Recognition of a bacterial RidA family protein by a helical minibinder

The binder covers a patch on a bacterial RidA family protein where a helical segment lies beside loops. Aliphatic and aromatic side chains offer nonpolar surface, interspersed with charged residues. The binder is an 87-residue minibinder that meets this patch with its second and third helices. All structures and all changes in binding described here come from a computational assessment of predicted interfaces, and none is measured.

Target sequence: MSQKETSTGNHQKKLINPAGTEVIYDSMQFSQAVQVGGMIWISGQVGMNEKFEMAEGIEAQTRQAFINLKRVLDEAGGSLEDIVELVTYHLSMSDMRKFAKVKSEFFPDNYPAWTAIGINELVLPGLLVEIRATAVITKLM

Starting binder sequence: MSAELRRQLDEAQALGERLYRELEERGDAGRSNPDDRFVLLMLQPHAGVVKKVLDPTVSEEEKRHLIRLIRLLLAAAEQRLRREAAQ

Structure prediction before any mutation:
Amino acid sequence: MSQKETSTGNHQKKLINPAGTEVIYDSMQFSQAVQVGGMIWISGQVGMNEKFEMAEGIEAQTRQAFINLKRVLDEAGGSLEDIVELVTYHLSMSDMRKFAKVKSEFFPDNYPAWTAIGINELVLPGLLVEIRATAVITKLM
Amino acid sequence: MSAELRRQLDEAQALGERLYRELEERGDAGRSNPDDRFVLLMLQPHAGVVKKVLDPTVSEEEKRHLIRLIRLLLAAAEQRLRREAAQ
Repeated sequence: MSQKETSTGNHQKKLINPAGTEVIYDSMQFSQAVQVGGMIWISGQVGMNEKFEMAEGIEAQTRQAFINLKRVLDEAGGSLEDIVELVTYHLSMSDMRKFAKVKSEFFPDNYPAWTAIGINELVLPGLLVEIRATAVITKLM
Repeated sequence: MSAELRRQLDEAQALGERLYRELEERGDAGRSNPDDRFVLLMLQPHAGVVKKVLDPTVSEEEKRHLIRLIRLLLAAAEQRLRREAAQ
């Protein structure tokens, strides 16, 4: 079987950049997500909306980050239920109770894998949390 | 573009120019450090966003969003540069 046949199917990258994020793609040179077949790797989402307004406080930033994550998945034809893994980065681990409360609103059951890590800083001042996800859309596999 | 947005853009560009000048001065004085590369990385995207703000086909509301982004990128660069100076 030639390499050409295996390289043209589900192995091609599909770049996912919901409306309003094109300037990030163009200016910072990364996609909101990359899809190969049924697999989706989603760049870390933060508590800033599509108008570049940063939400105030950990609960609002967490909610906004999950809203952004859902928007990326909607663009890819998936949903939050397709997430298999979350890796979350927290400026303060003391925020964990409030973070988890908001997370439960978005994941009421069938919980994804989860790693939570305390970090020293995020890329923009004022950010408190970043959420990276990997999803699998079985209907596209 | 409104007078308010022009003022905000002018303030942001002035900050960017000051930050670039400060980095240049560090280099000329032999005081560069590894984090200068990250500061430049944050400053570079703001120039591309400024081009979009100046595009007459971009709506006033979208220009407002883009200026907010420019301010965030410059704040990140300034915060990093000030930390380096304190070390």

At the outset, binder helix 2 lies against Val23, Ser27 and Met28 of the target's helical segment and against Val123 in a loop. Helix 3 also touches that segment and runs from the target loop around Phe52 to the loop spanning Glu121 to Pro125. Each step makes one or more replacements in the template, meaning the best binder so far, and is judged against it.

Step 1. Variant p.Arg68Lys has lower predicted target affinity than the template. In helix 3, Arg68 hydrogen-bonds to the backbone of target Lys51 and rests against Phe52 and Glu53. Lysine trades these contacts for a salt bridge with Glu53. Since the charge is conserved, the loss suggests that the reach and flat shape of the guanidinium group matter. Arg68 stays.

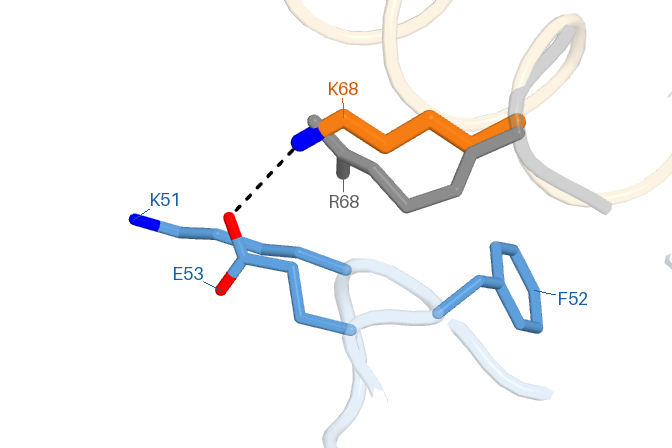
The p.Arg68Lys site, with the old side chain in gray, the new one in orange, and target Lys51, Phe52 and Glu53 in blue. Each close-up shows one of several predicted models, with close polar atoms joined by dashes; the discussion ignores those that don't recur across predictions.

Step 2. Modelled binding strength for the p.Leu69Ile variant seems lower than for the template. Leu69, in helix 3, spans target Val23, Ile24 and Phe52, whereas isoleucine reaches only Phe52. Binder Lys52 also loses touch with target Val23. Branching closer to the backbone apparently leaves the side chain unable to bridge the target's helix and loop, and leucine is retained.

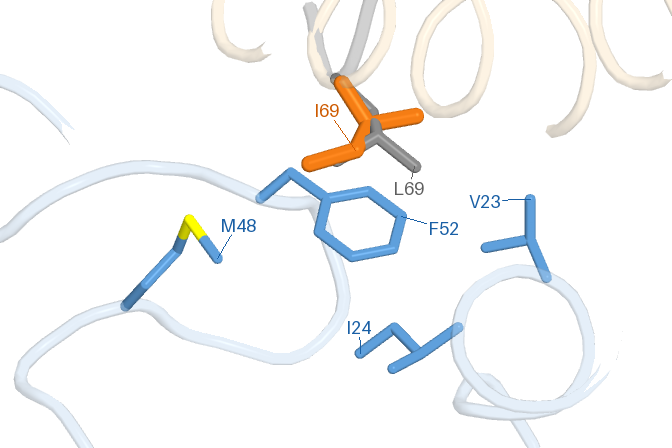
Replacement p.Leu69Ile beside target Val23, Ile24, Met48 and Phe52.

Step 3. The combination of p.Met42Glu, p.Arg68Trp, p.Leu72Met and p.Gln79Arg is predicted to be strongly unfavorable for binding. In the template, these positions meet target Val123, the Phe52 loop, Leu124 and Pro125, respectively. The variant cannot be placed reliably, so its contacts are unknown. A charge beside nonpolar Val123 and removal of the Arg68 hydrogen bond are plausible costs, but neither is isolated.

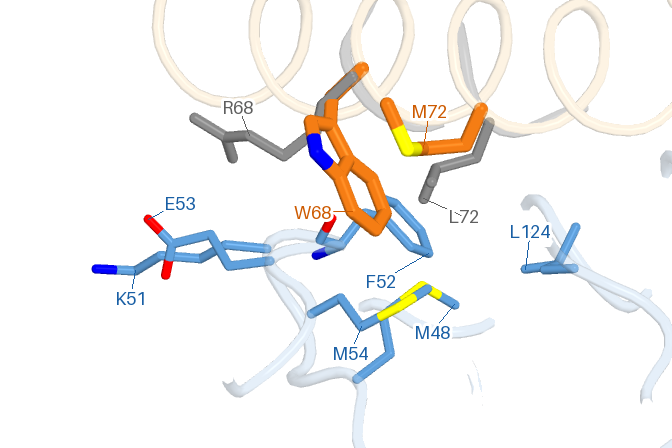
Replacements p.Arg68Trp and p.Leu72Met, overlaid on the template's pose near target Lys51, Phe52, Glu53 and Leu124.

Step 4. Variant p.Ala76Tyr has much lower computed affinity than the template. The small Ala76 of helix 3 sits against target Leu124 and Pro125. Tyrosine keeps Pro125, reaches Val123 and hydrogen-bonds to Glu121, but gives up Leu124. The ring is probably too large for the helix to seat closely, a cost that an added hydrogen bond need not repay.

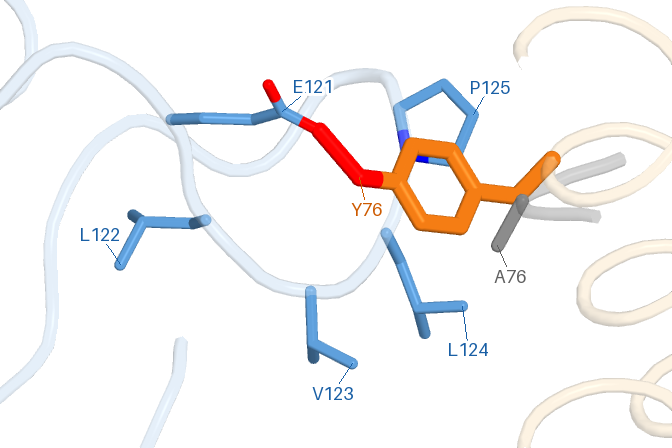
Replacement p.Ala76Tyr and the target loop from Glu121 to Pro125.

Step 5. Predicted binding strength for the p.Leu69Pro variant is far below that of the template. Proline still touches target Val23 and Phe52 but loses Ile24. Binder His65 and Arg68 gain hydrogen bonds to the target backbone, while Met42, Pro45 and Lys52 in helix 2 lose contact with target Val123, Met28 and Val23, respectively. Such scattered changes suggest that proline, lacking an amide hydrogen, distorts helix 3 and shifts the binder.

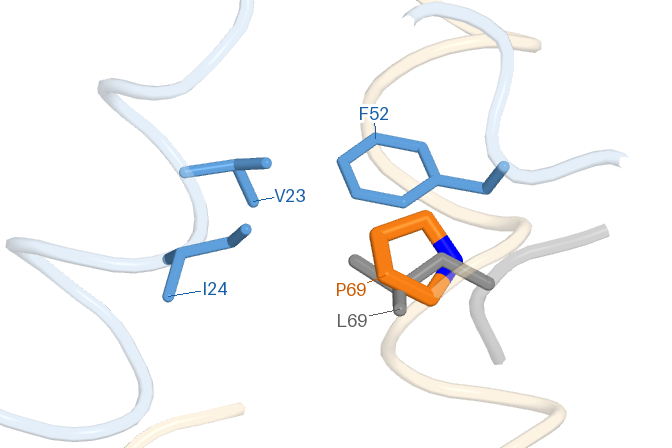
Replacement p.Leu69Pro with target Val23, Ile24 and Phe52.

Step 6. Together, p.Leu69Val, p.Leu73Phe, p.Arg80Ile and p.Arg83Lys are computed to be very unfavorable for binding. The set shortens Leu69, enlarges the residue facing target Met28 and alters both arginines that pair with target Glu121. No dependable arrangement of the complex emerges, so the cost cannot be divided between nonpolar fit and charge pairing.

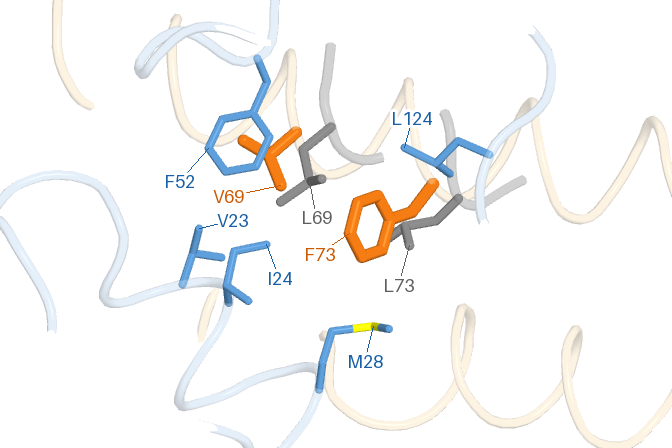
Replacements p.Leu69Val and p.Leu73Phe with target Val23, Ile24, Met28, Phe52 and Leu124.

Step 7. The variant carrying p.Arg68Gln, p.Leu69Val, p.Ala76Met and p.Arg80Ile has much lower predicted affinity than the template. Its position on the target is uncertain. Binder positions 68, 69 and 76 are each sensitive in earlier single replacements, and isoleucine at 80 cannot form the salt bridge with target Glu121, so several causes are possible. The starting design remains the template.

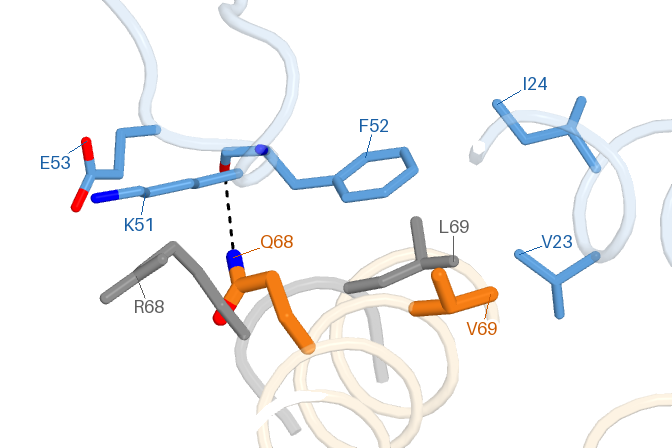
Replacements p.Leu69Val and p.Arg68Gln near target Val23, Ile24 and Lys51 to Glu53.

Step 8. Modelled binding strength for the p.Leu72His variant seems higher than for the template. Leu72, in helix 3, contacts only target Leu124. Histidine keeps that contact, adds target Met48 and Met54, and hydrogen-bonds to the backbone of Phe52. A flat ring with polar nitrogens appears to suit a site where nonpolar side chains surround an accessible backbone group. His72 enters the template.

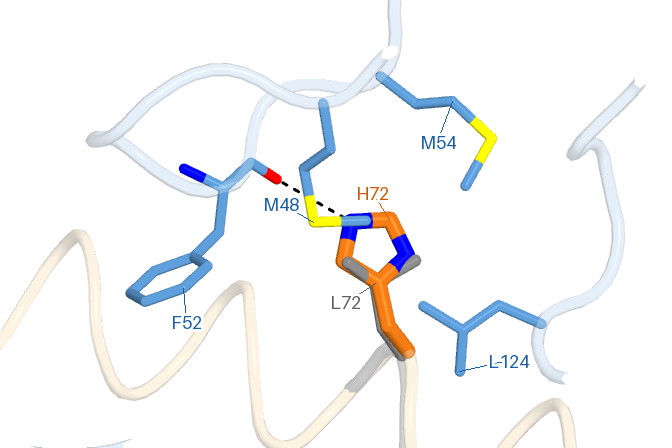
Replacement p.Leu72His among target Met48, Phe52, Met54 and Leu124.

Step 9. Replacement p.Lys52Ala is predicted to be neutral for binding. In the current template, Lys52 of helix 2 leans on target Val23, and alanine makes no persistent contact. The lysine seems dispensable, perhaps because other binder residues also cover Val23. The template is unchanged.

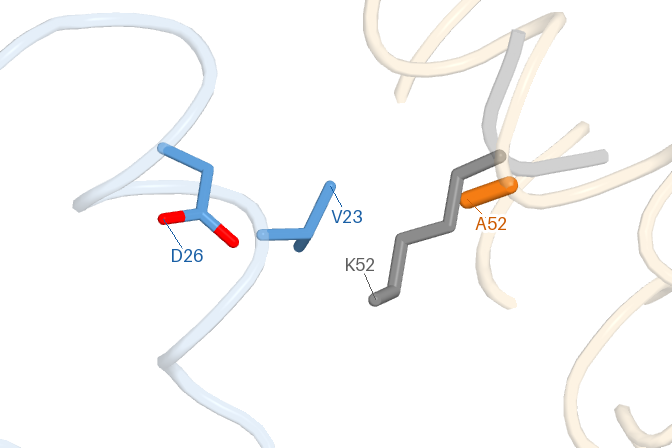
Replacement p.Lys52Ala opposite target Val23 and Asp26.

Step 10. Variant p.His65Ser has computed affinity similar to the template's. His65, in helix 3, lies against target Lys51 and Phe52. Serine retains only Lys51, while binder Glu61 gains a salt bridge to that lysine. The loss and gain may offset each other, or both may be minor. His65 is kept.

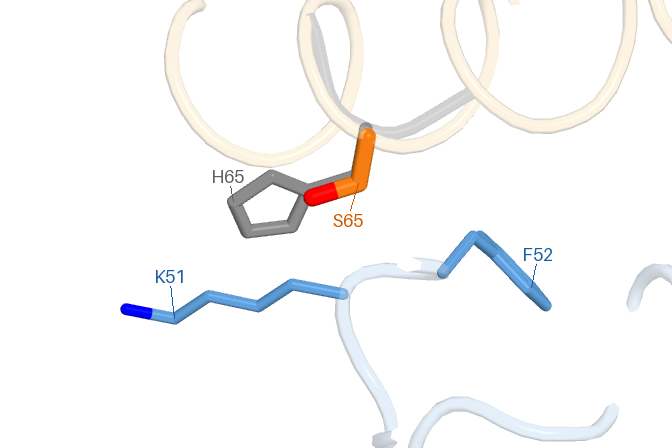
Replacement p.His65Ser beside target Lys51 and Phe52.

Step 11. With p.Val49Met, p.Lys52Arg, p.Gln79Met and p.Arg83Glu, predicted binding strength is far lower than for the template. The new residues at 49 and 52 still touch target Val23, binder Met49 adds target Ser27, and Met79 stays on target Pro125. At 83, however, a salt bridge gives way to a negative charge close to target Glu121. Repulsion is a likely contributor, although this replacement is not tested alone.

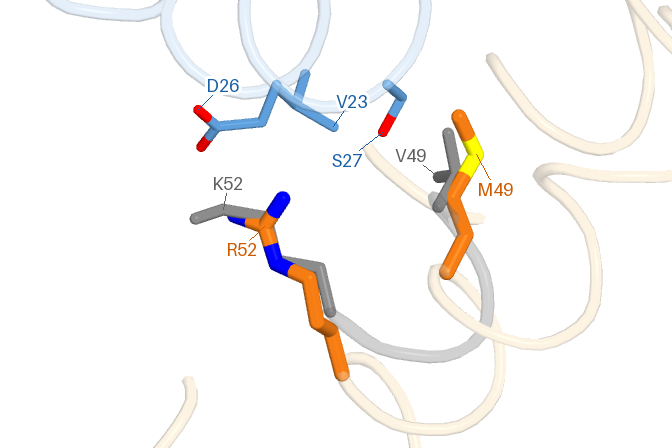
Replacements p.Val49Met and p.Lys52Arg with target Val23, Asp26 and Ser27.

Step 12. Replacement p.Pro45Val is predicted to be favorable for binding. Pro45, in helix 2, touches target Ser27 and Met28, and valine keeps only Ser27. Binder Met42 and Leu73 also lose their respective contacts with target Val123 and Met28. The contacts therefore do not explain the gain, though removing a proline may let helix 2 adopt a more regular shape. Val45 joins His72 in the template.

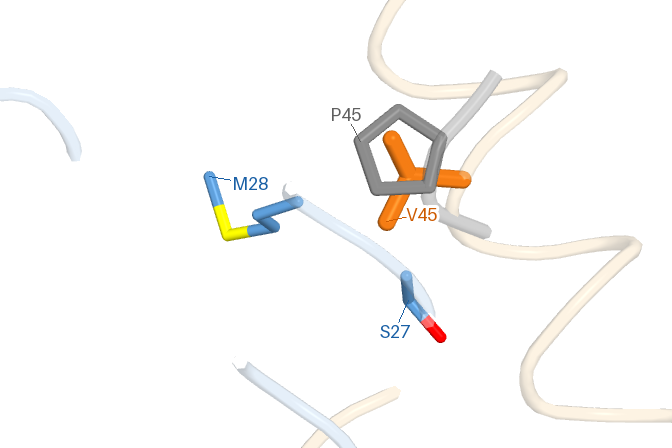
Replacement p.Pro45Val next to target Ser27 and Met28.

Step 13. The variant combining p.Val45Ala, p.Lys52Glu, p.Leu69Val and p.Ala76Ser has much lower modelled affinity than the template. No trustworthy placement is found. In this template binder Lys52 forms a salt bridge with target Asp26, which glutamate might repel. Shortening Leu69 and bringing a hydroxyl toward target Leu124 and Pro125 could also contribute.

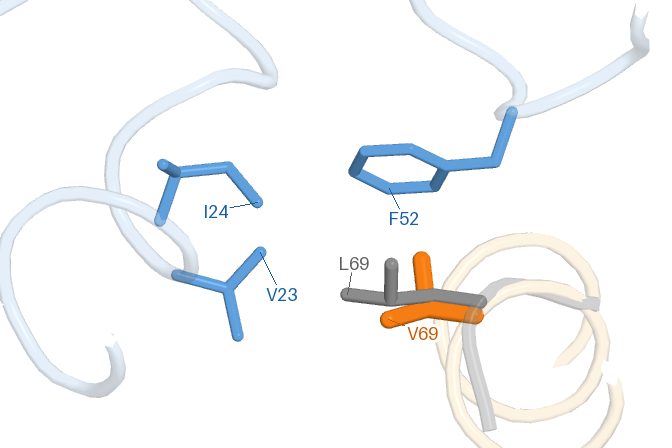
Replacement p.Leu69Val, overlaid on the template's pose beside target Val23, Ile24 and Phe52.

Step 14. Computed binding strength for the variant with p.Val49Ile, p.His65Gln, p.Leu69Val and p.Arg80Lys seems lower than for the template. Binder Ile49, Gln65 and Lys80 preserve their predecessors' contacts, Ile49 adds target Ser27, and Arg68 gains a salt bridge with target Glu53. Against this, Val69 loses target Val23 and Ile24, and binder Lys52 no longer rests on Val23 and Asp26. The resemblance to step 2 points toward position 69 without proving it responsible.

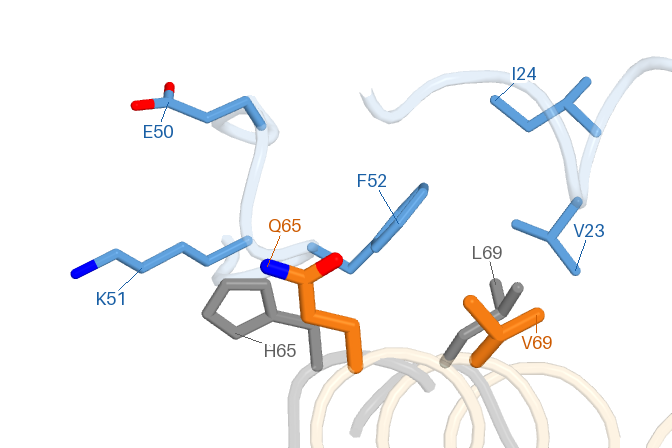
Replacements p.His65Gln and p.Leu69Val with target Val23, Ile24 and Glu50 to Phe52.

Step 15. Replacement p.Arg83Tyr is neutral for predicted binding. Arg83, late in helix 3, pairs with target Glu121, whereas tyrosine finds no lasting partner. This salt bridge appears to add little, possibly because binder Arg80 engages the same glutamate. Its loss alone is thus unlikely to explain step 11. The template keeps Arg83.

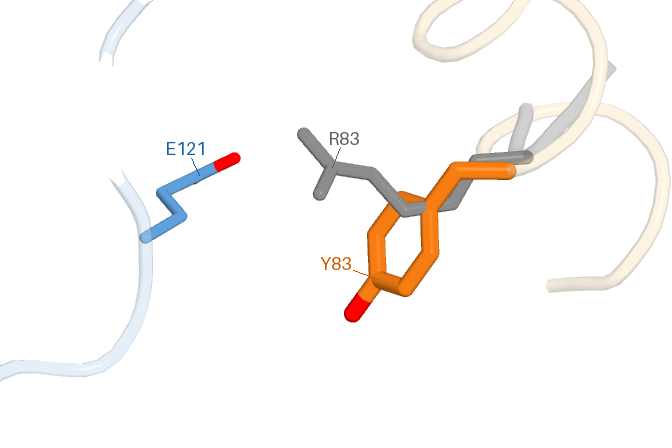
Replacement p.Arg83Tyr near target Glu121.

Step 16. Variant p.Val49Tyr has far lower predicted affinity than the template. Val49, in helix 2, sits against target Val23, and the tyrosine variant has no well-defined position on the target. The ring may be too bulky for the space between the two helices, but there are no contacts to confirm this.

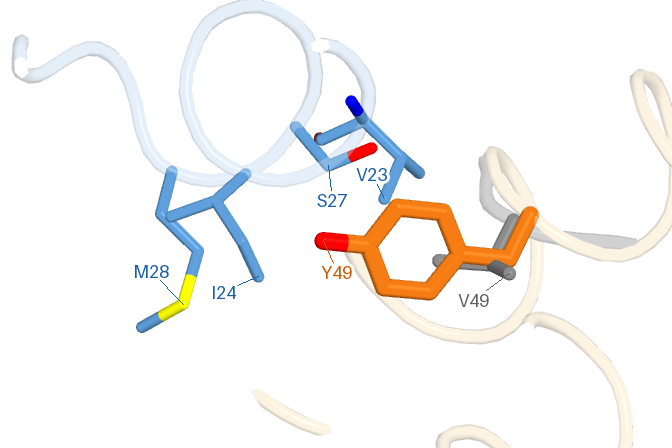
Replacement p.Val49Tyr, overlaid on the template's pose with target Val23, Ile24, Ser27 and Met28.

Step 17. With p.Val45Ala, p.Lys52Ala, p.Glu62Arg and p.Arg64Glu, modelled binding strength seems higher than for the template. In helix 3, Glu62 has no stable partner, but Arg62 hydrogen-bonds to the backbone of target Gly20 and Glu50 and lies against Phe52. Position 64 makes no sustained contact before or after. The new alanines only graze the target, and the salt bridge to target Asp26 disappears. Binder Met42 regains target Val123, while Leu69 loses Val23. Arg62 is the most evident candidate for the gain, although its effect is not isolated. All four replacements are carried forward.

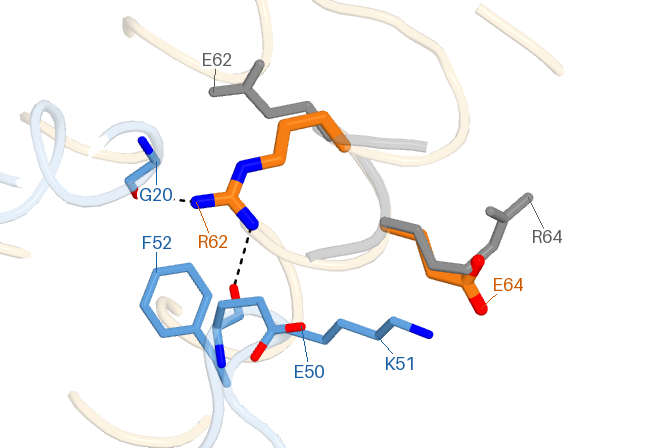
Replacements p.Glu62Arg and p.Arg64Glu with target Gly20, Glu50, Lys51 and Phe52.

Step 18. The set p.Ala45Glu, p.Val49Ala, p.His65Phe and p.Ala75Ile is expected to be strongly unfavorable for binding. It enlarges binder Ala45, which skims target Ser27 and Met28, and Ala75, which skims Pro125. It also shrinks a partner of target Val23 and removes polarity beside target Lys51. Crowding and lost packing are both possible, but the complex is too uncertain to distinguish them.

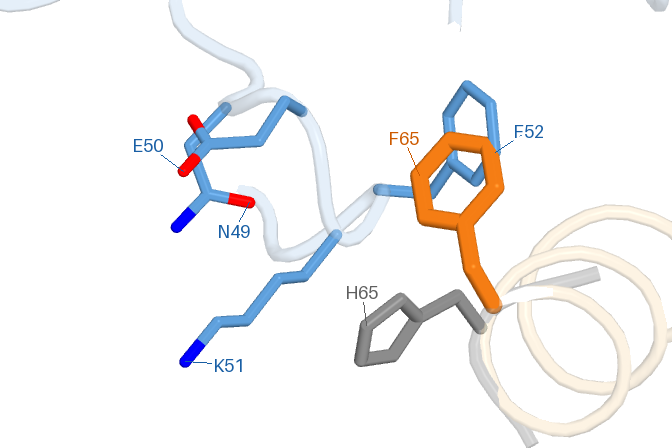
Replacement p.His65Phe, overlaid on the template's pose alongside target Asn49 to Phe52.

Step 19. Variant p.Ala12Leu has predicted affinity similar to the template's. Position 12 belongs to helix 1, and neither residue engages the target there. Binder Arg80 gains a hydrogen bond to the backbone of target Leu122, with no evident benefit. The replacement is not adopted.

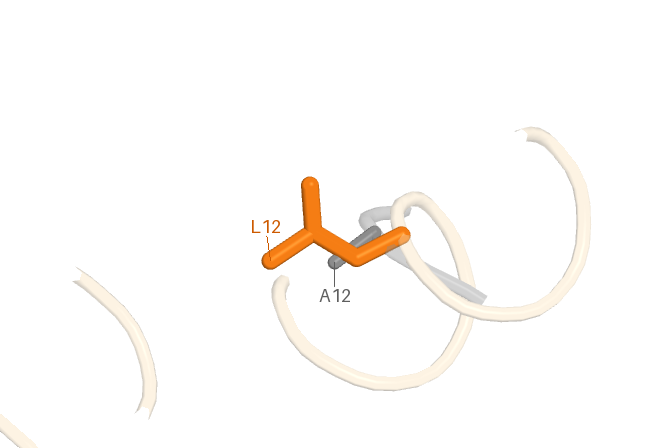
Replacement p.Ala12Leu, with no target residue close enough to be drawn.

The best design overall is the template from step 17. It differs from the start by p.Pro45Ala, p.Lys52Ala, p.Glu62Arg, p.Arg64Glu and p.Leu72His. Its predicted binding is far better than that of the starting design, and its interface is modelled with confidence.

Final binder sequence: MSAELRRQLDEAQALGERLYRELEERGDAGRSNPDDRFVLLMLQAHAGVVKAVLDPTVSEERKEHLIRLIRHLLAAAEQRLRREAAQ

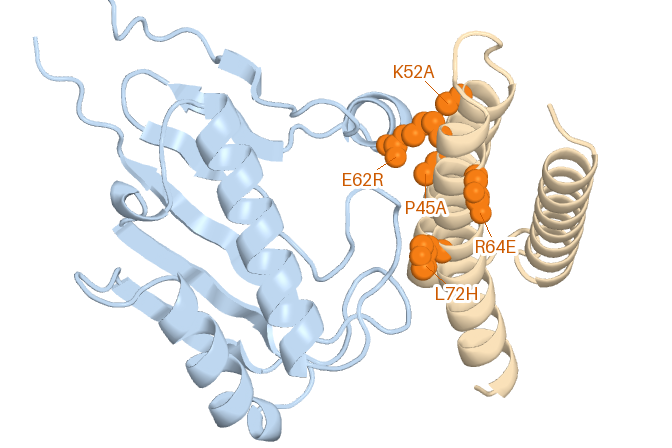
The final complex, with the target in pale blue, the binder in pale orange and the side chains that differ from the start as orange spheres.

For this target, the predictions favor a binder whose helix 3 combines nonpolar packing with hydrogen bonds to the backbone of the target's Phe52 loop. Single replacements support arginine at binder position 68, leucine at 69, histidine at 72 and a small residue at 76 against target Leu124. Arginine at 62 fits the same pattern, though it is supported only as part of a group. Binder Leu66, Leu73 and Gln79 cover target Val23, Met28 and Pro125, and Arg80 and Arg83 pair with target Glu121. On helix 2, the favored design keeps Phe38 and Met42 on target Val123, a compact valine at 49 and a small residue other than proline at 45. The binder side chains at 52, 65 and 83 appear less critical. The predictions disfavor lysine at 68, β-branched residues or proline at 69, and tyrosine at 49 or 76, and they argue more tentatively against a negative charge facing target Glu121.